Substitutions in a minibinder against the HARE-type domain of RLT1

The target is the HTH HARE-type domain of the Arabidopsis thaliana homeobox-DDT domain protein RLT1: GTVKFAAFHVLSLEGSKGLTVLELADKIQKSGLRDLTTSKTPEASISVALTRDVKLFERIAPSTYCVRAP

The starting design is a helical minibinder of 78 residues: SEREELERLNEKLAEFVREAAETERAESYRSAARKLRRFLRENEDGELSERQKRLIKKMIRAYERFAEEVAEREARAQ

Predicted complex (target, then binder):
């Protein structure tokens, strides 16, 4: 659950361009918002979190997400 | 450059919210939102573009929503 809050922070800074899940994982780790090294499958965890909250996130291309406009 | 300025803003904003991301308590998300509001007030008149102000306002609203979601979880765990 909590990885979605880190994902929101990083994606909000990218605007409508969005990021791929791989780029997002890298930026979350580098920013220190979550320690992803404790997960065996951080990209999968991120992908699940993004697809579960359809009110917050939009898939705009293969593996690529942005924060949905209000 | 615009990209470099956004990256520096991102690093600054991350400082305000890192505790919330680590602790994941409702109080921490509320505190993050208050820090973001203070930053917006202190910088409104000269250093932030309109795009940056909109981003910060969007983040404030989101962190307030996150606080509500987490508070709900904490209440159910009682």

The site on the target includes a helical stretch bearing K4, the aromatic rings of F5, F8 and H9, and then S12, L13 and E14. Around it lie the target's N-terminal G1 and T2, its segment from S31 to R34, and loop residues such as D53, L56 and P70. All structures and outcomes here are computed, with binding judged from predicted interfaces and never measured.

Each variant is made from the best design so far and compared with it. Substitutions are always in the binder, and target residues are identified as such. At the outset, the prediction cannot place the binder on the target with confidence.

The first variant combines K58R and A62G in helix 3, and it ranks higher. The binder now takes up a defined position, with both new residues just grazing target F8. Arginine offers a broader charged group than lysine, and glycine may leave room for the target's ring, but these light contacts do not show which change matters. Both are carried forward.

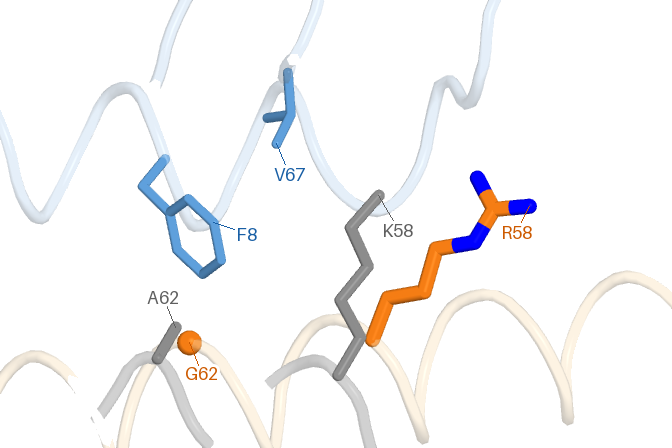
K58R and A62G near target F8 and V67, with old side chains in gray, new ones in orange and target residues in blue. In every panel, a dashed line is a polar contact in that particular model; the discussion ignores those that don't recur across predictions.

With N10A, R18A and M59V together, computed binding stays about level. In helix 1, A10 still rests against target L13 and hydrogen bonds to target H9 through its backbone, while A18 gives up the arginine's hydrogen bonds to the backbone of target S31 and G32. In helix 3, the shorter V59 keeps target L13 but loses target H9 and S12. A new salt bridge from R3 to target E14 may offset these losses. None of the substitutions is kept.

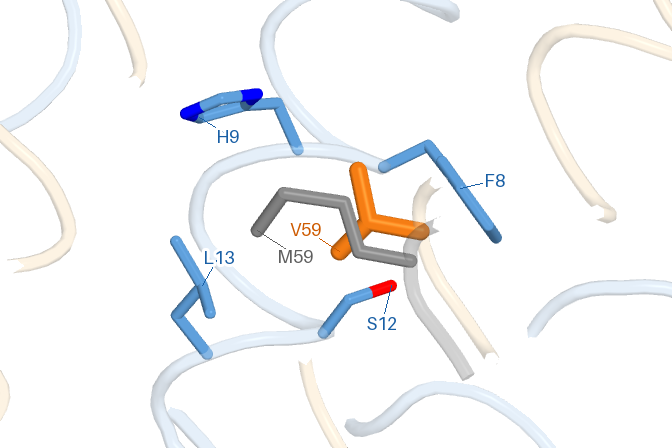
M59V beside target F8, H9, S12 and L13.

F66V, in helix 3, ranks lower and is set aside. The phenylalanine lies against target F5, F8 and L56, and with valine the binder no longer has a reliable placement. A small branched side chain probably cannot span this hydrophobic patch as the ring does.

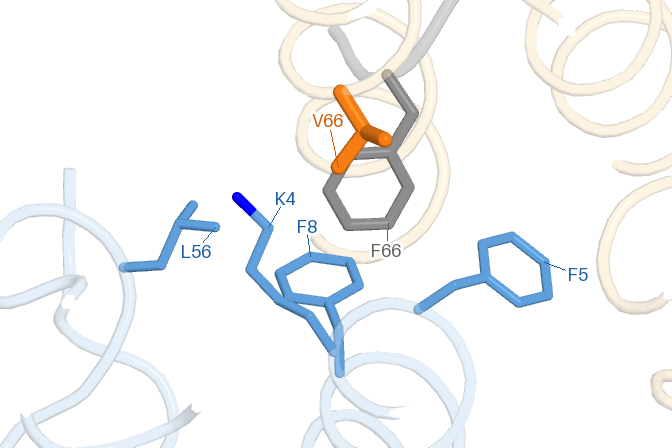
F66V with target K4, F5, F8 and L56.

Combining N10A, A21S and M59Y leaves the ranking essentially unchanged. The binder shifts, and Y59 lies against target F8, H9 and S12, hydrogen bonding to the histidine. In helix 1, S21 keeps the contact with target F5 and adds hydrogen bonds to the backbone of target G1, but A10 only brushes target H9 and L13. R18 also loses its bond to target S31, and L55 its contact with target L13. Gains and losses appear to cancel, and the best design so far stands.

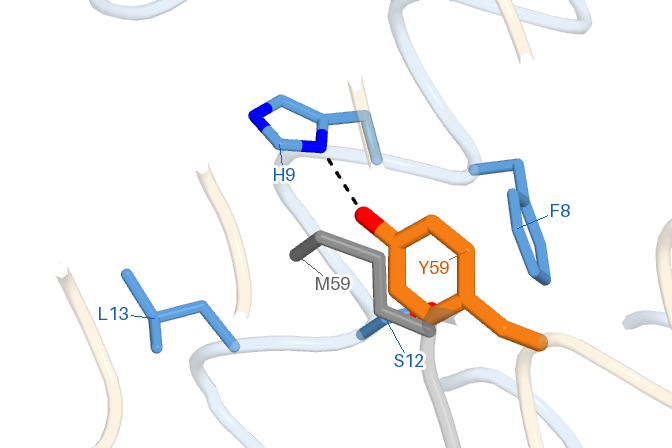
M59Y among target F8, H9, S12 and L13.

M59L alone improves the modelled interface slightly. Leucine retains the methionine's contacts with target H9, S12 and L13 and also reaches target F8, although Y63 loses touch with that ring. A compact, less flexible hydrophobic side chain may fit this face of the target helix a little better. L59 is retained.

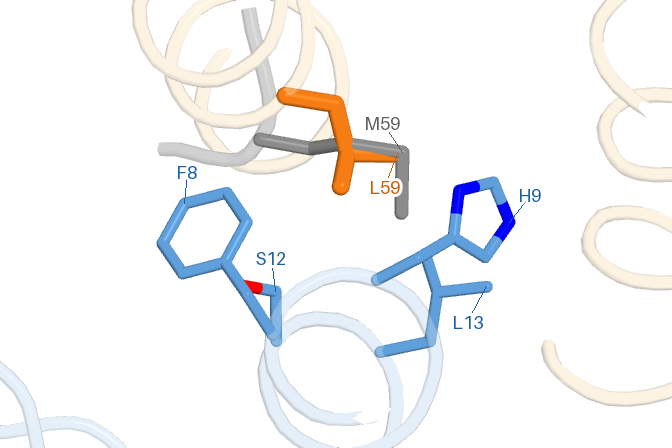
M59L against target F8, H9, S12 and L13.

Computed binding goes up with K35R, in helix 2. Neither lysine nor arginine makes a lasting contact with the target, and the charge is the same, so the contacts do not explain the gain. R35 joins the best design so far.

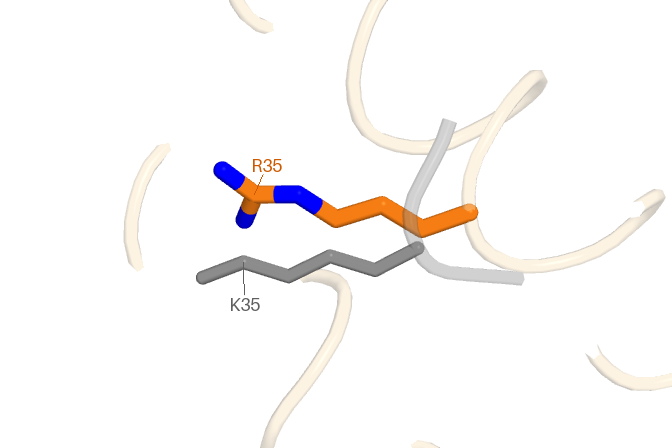
K35R, with no target residue near enough to be drawn.

N10A, now on its own, ranks about the same and is not adopted. Alanine loses the asparagine's hydrogen bond to target H9 but still sits against target L13. This suggests that the bond adds little, as often happens when polar groups can bond to water about as well as to each other.

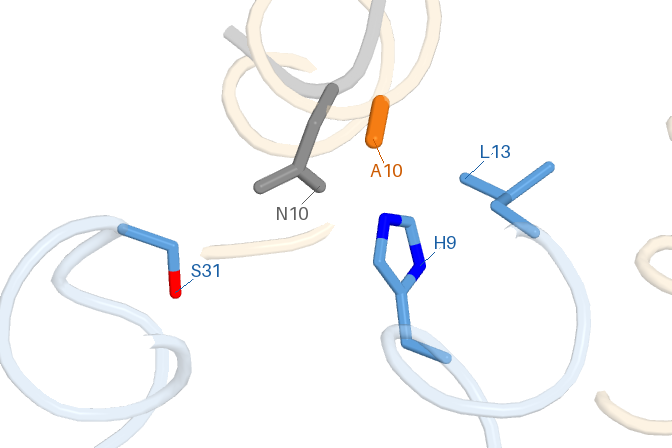
N10A with target H9, L13 and S31.

When Y63F and F66V are made together in helix 3, the modelled interface deteriorates sharply. Y63 ordinarily touches target F5 and hydrogen bonds to target H9, while F66 covers target K4, F5, F8 and L56. Without the hydroxyl at 63 and the ring at 66, the binder's position becomes uncertain. F66V already has that effect alone in an earlier design, so the cost of Y63F is unknown. Both are discarded.

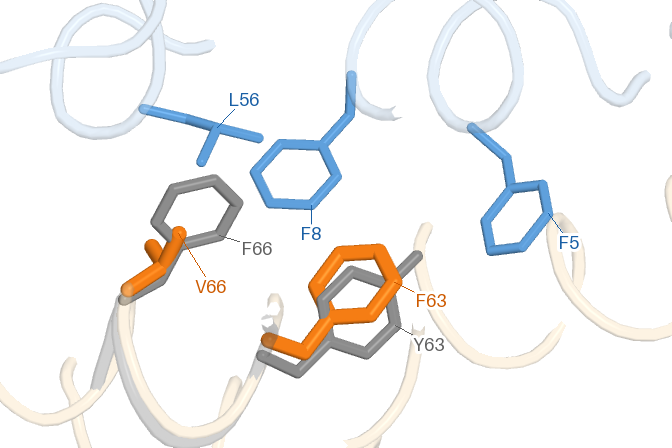
Y63F and F66V near target F5, F8 and L56, with the old binder laid onto the new pose.

R58Y makes no appreciable difference to computed binding. Where arginine only skims target F8, S12, V67 and P70, tyrosine settles against them and hydrogen bonds to the backbone of target R68. R3 also gains a salt bridge to target E14. A fuller set of contacts therefore need not mean a higher rank, and R58 stays.

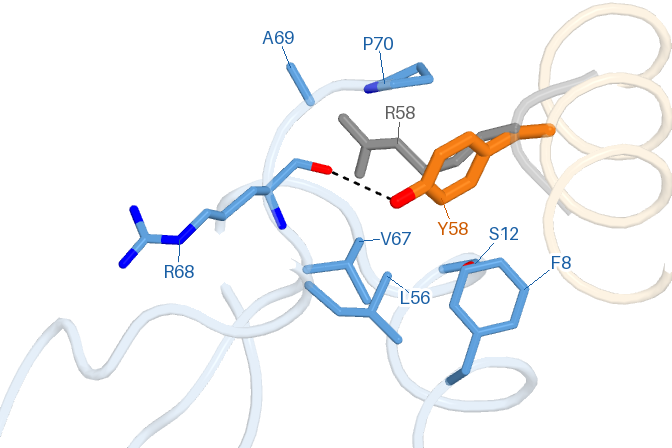
R58Y with target residues including F8, S12, V67, R68 and P70.

A variant carrying A20P, A21P and E50R probably ranks lower. Both alanines in helix 1 touch target F5, A20 only lightly, and neither proline does. Position 50, in helix 3, has no steady contact before or after. Proline lacks the backbone NH that a helix needs, so distortion near the end of helix 1 is plausible, and it would fit R18 letting go of target S31 and E24 losing its packing on target T2. The individual effects cannot be separated, and all three are dropped.

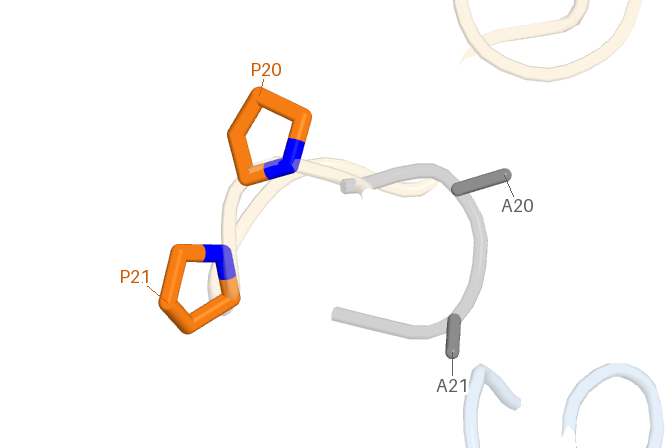
A20P and A21P, with the old binder laid onto the new pose and no target residue close enough to show.

The modelled interface improves with F39Y, in helix 2. Neither ring engages the target consistently, but E24, in a binder loop, gains a hydrogen bond to target T2. The added hydroxyl may adjust how the binder's helices sit together, though the contacts cannot establish this. Y39 is carried forward.

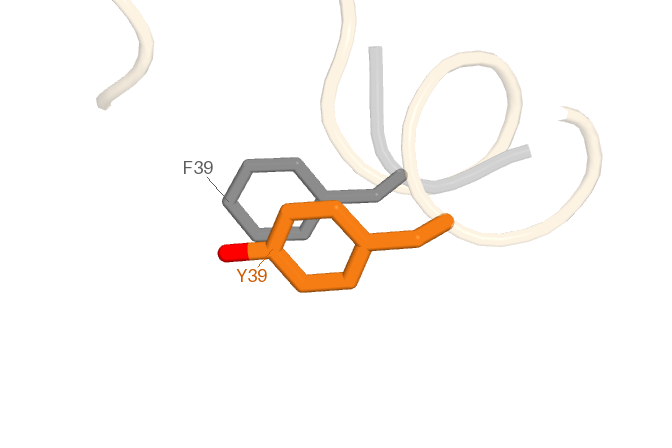
F39Y, with no target residue within drawing distance.

E4A, K12R and L36H together rank far higher. Positions 4 and 12 in helix 1 have no steady target contact in either form, and H36 in helix 2 makes only a glancing new contact with target H9. Elsewhere, R3 comes to rest on target L13, N10 trades its earlier hydrogen bond to target H9 for ones involving the backbone, and E24 loses the bond it had just gained. Helix 1 may be seated more favorably, but no single substitution can be credited. All three enter the best design so far.

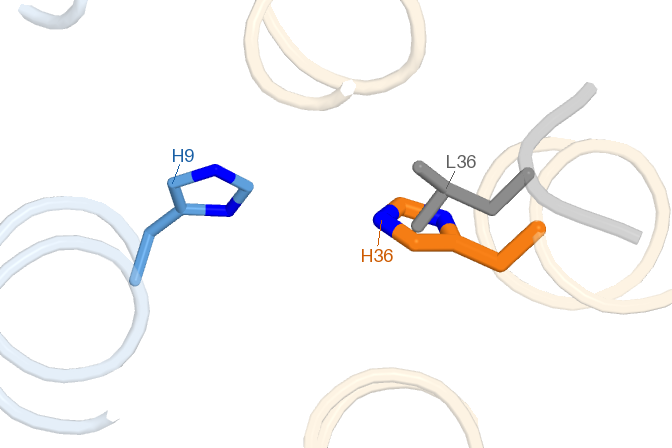
L36H near target H9.

With R18E, computed binding goes down steeply. Arginine donates a hydrogen bond to the backbone of target S31, whereas glutamate merely brushes target S31 and G32. Target S31 lies at the end of a helix, where exposed carbonyl oxygens tend to suit a positive donor and repel a carboxylate. Since an earlier variant containing R18A holds level, the negative charge may matter more than the missing bond, although that variant differs in other ways too. R18 remains.

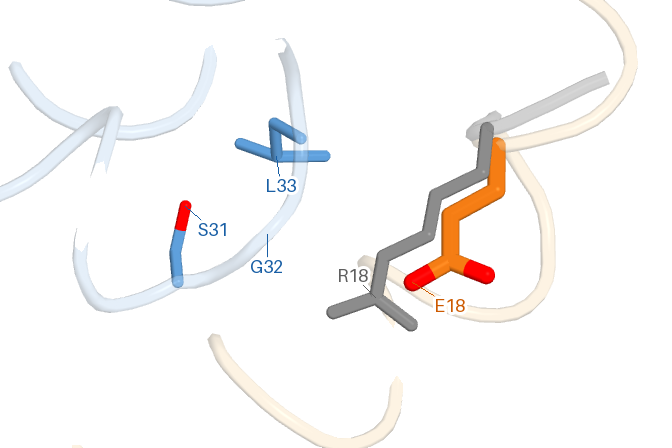
R18E beside target S31, G32 and L33.

S28A, in helix 2, ranks far lower and is rejected. Neither residue has a stable contact with the target, so there is no direct explanation. The changes appear in helix 1, where A14 loses its backbone hydrogen bond to target H9 and its contact with target L33. A serine near the start of a helix can steady the local backbone through its hydroxyl, and S28 may play such a role.

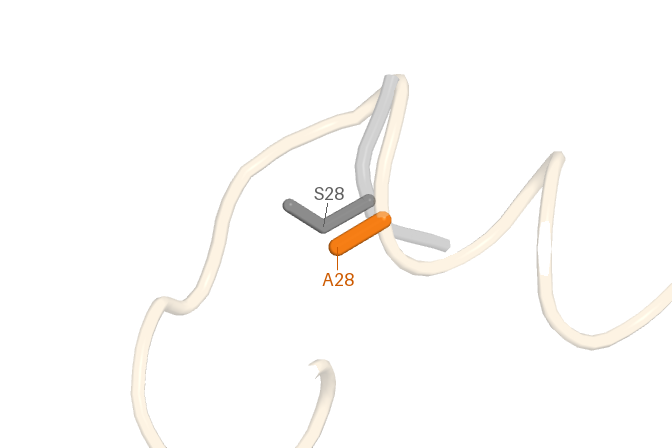
S28A, with no target residue close enough to appear.

The modelled interface deteriorates greatly with A14N, in helix 1. Alanine nestles against target H9 and L33 and makes a backbone hydrogen bond to the histidine. Asparagine forms its own hydrogen bond to target H9 but loses the packing, and the bonds from N10 rearrange. A polar amide seems poorly suited to this partly hydrophobic spot, and A14 is kept.

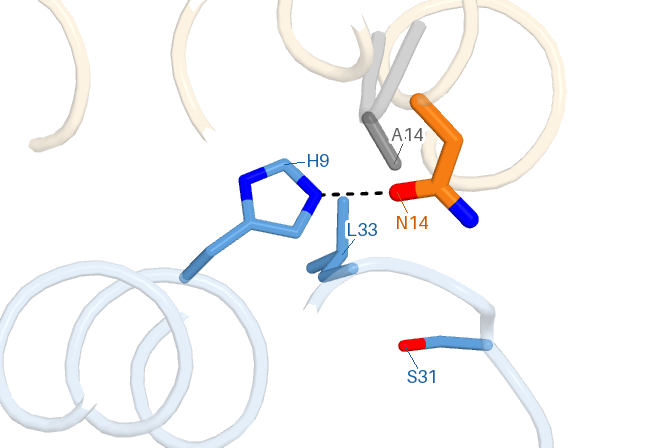
A14N with target H9, S31 and L33.

F66M sends computed binding far down. The ring's contacts with target K4, F5, F8 and L56 give way to a complex that cannot be predicted with confidence. Methionine is hydrophobic and longer than valine, so the two results together suggest that this patch calls for a broad, flat aromatic surface. Phenylalanine stays.

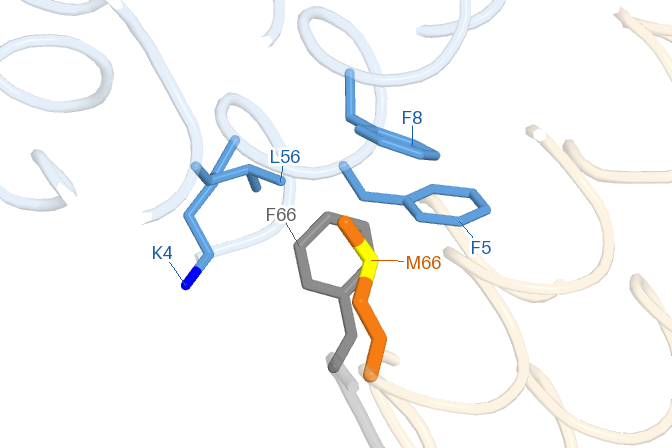
F66M beside target K4, F5, F8 and L56.

A14L ranks about level with the best design so far and does not replace it. Leucine lies against target H9, S31 and L33, although the backbone hydrogen bonds from positions 10 and 14 to target H9 disappear. Leucine and asparagine are similar in size and both cost those bonds, so nonpolar packing is the likelier requirement at position 14.

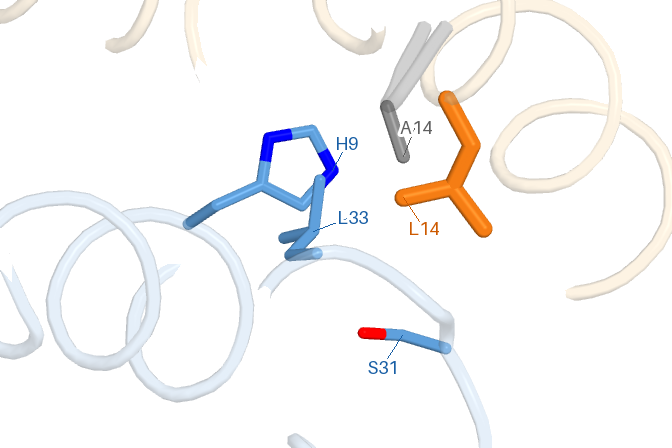
A14L among target H9, S31 and L33.

Computed binding holds steady with R58H. Histidine keeps the contacts with target F8 and S12, adds target V67, and hydrogen bonds to target S12 in place of the arginine's bond to that residue's backbone. Arginine, tyrosine and histidine all carry a flat group that can hydrogen bond, which may be why each is tolerated. The design keeps R58.

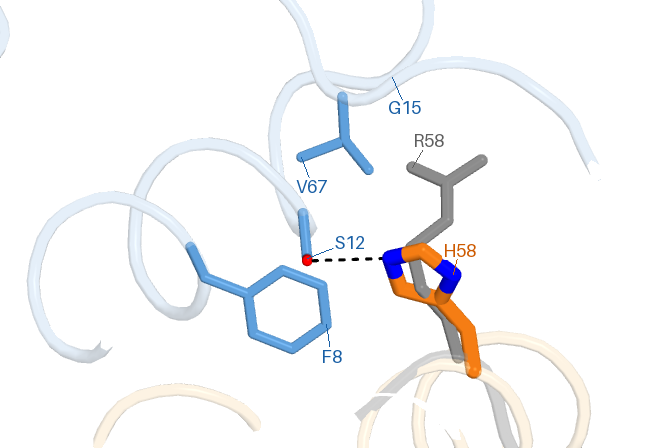
R58H with target F8, S12, G15 and V67.

The combination of N10A, A21P and F66R ranks far lower and is not kept. Beforehand, N10 engages target H9 and L13, A21 meets target F5 and R34, and F66 covers the hydrophobic patch. Afterwards, no dependable placement emerges. F66R is a likely contributor, since it swaps the ring for a positive charge next to target K4, but the proline may also disturb helix 1, and this variant does not separate the three.

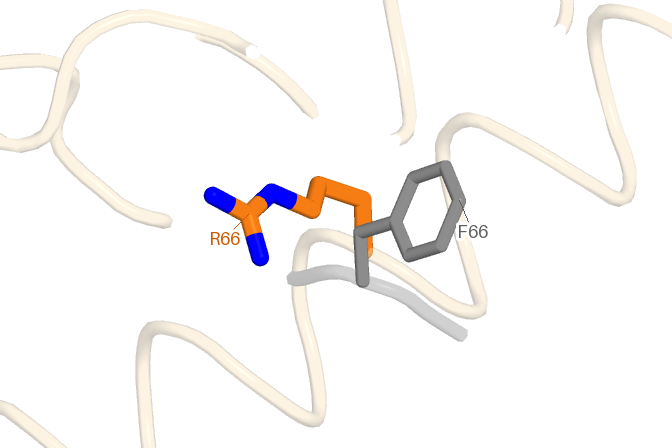
F66R, with the old binder laid onto the new pose and no target residue near enough to be drawn.

The best design overall carries E4A, K12R, K35R, L36H, F39Y, K58R, M59L and A62G. It ranks far higher than the start and has a confidently predicted interface. Its sequence is: SERAELERLNERLAEFVREAAETERAESYRSAARRHRRYLRENEDGELSERQKRLIKRLIRGYERFAEEVAEREARAQ

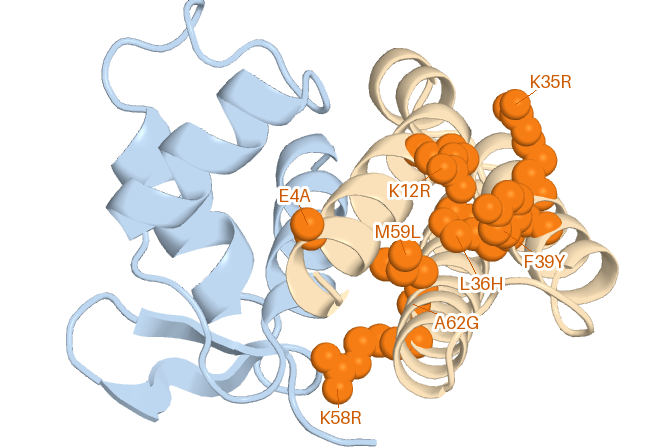
The whole final complex, with the target in pale blue, the binder in pale orange and side chains that differ from the start as orange spheres.

Against this target, the predictions favor a binder that lays helices 1 and 3 along target F5, F8, H9 and L13. The clearest preference is for phenylalanine at binder position 66, over target F5, F8 and L56. Leucine is slightly preferred to methionine at 59, while 58 accepts arginine, tyrosine or histidine. In the final model, Y63 meets target F5 and H9, L55 meets target S12 and L13, and V17, A21 and Y29 gather around target F5. Salt bridges join R3 to target E14, R65 to target D53 and E69 to target K4. None of these supporting residues is tested alone.

In helix 1, the predictions favor a nonpolar side chain at 14, either alanine or leucine, against target H9 and L33, and arginine over glutamate at 18, facing the backbone of target S31. They also favor keeping S28, R35, Y39 and the group of A4, R12 and H36, even though these touch the target little or not at all. The changes to avoid are loss of the aromatic ring at 66, a polar amide at 14, a negative charge at 18, alanine at 28 and, less certainly, prolines near the end of helix 1.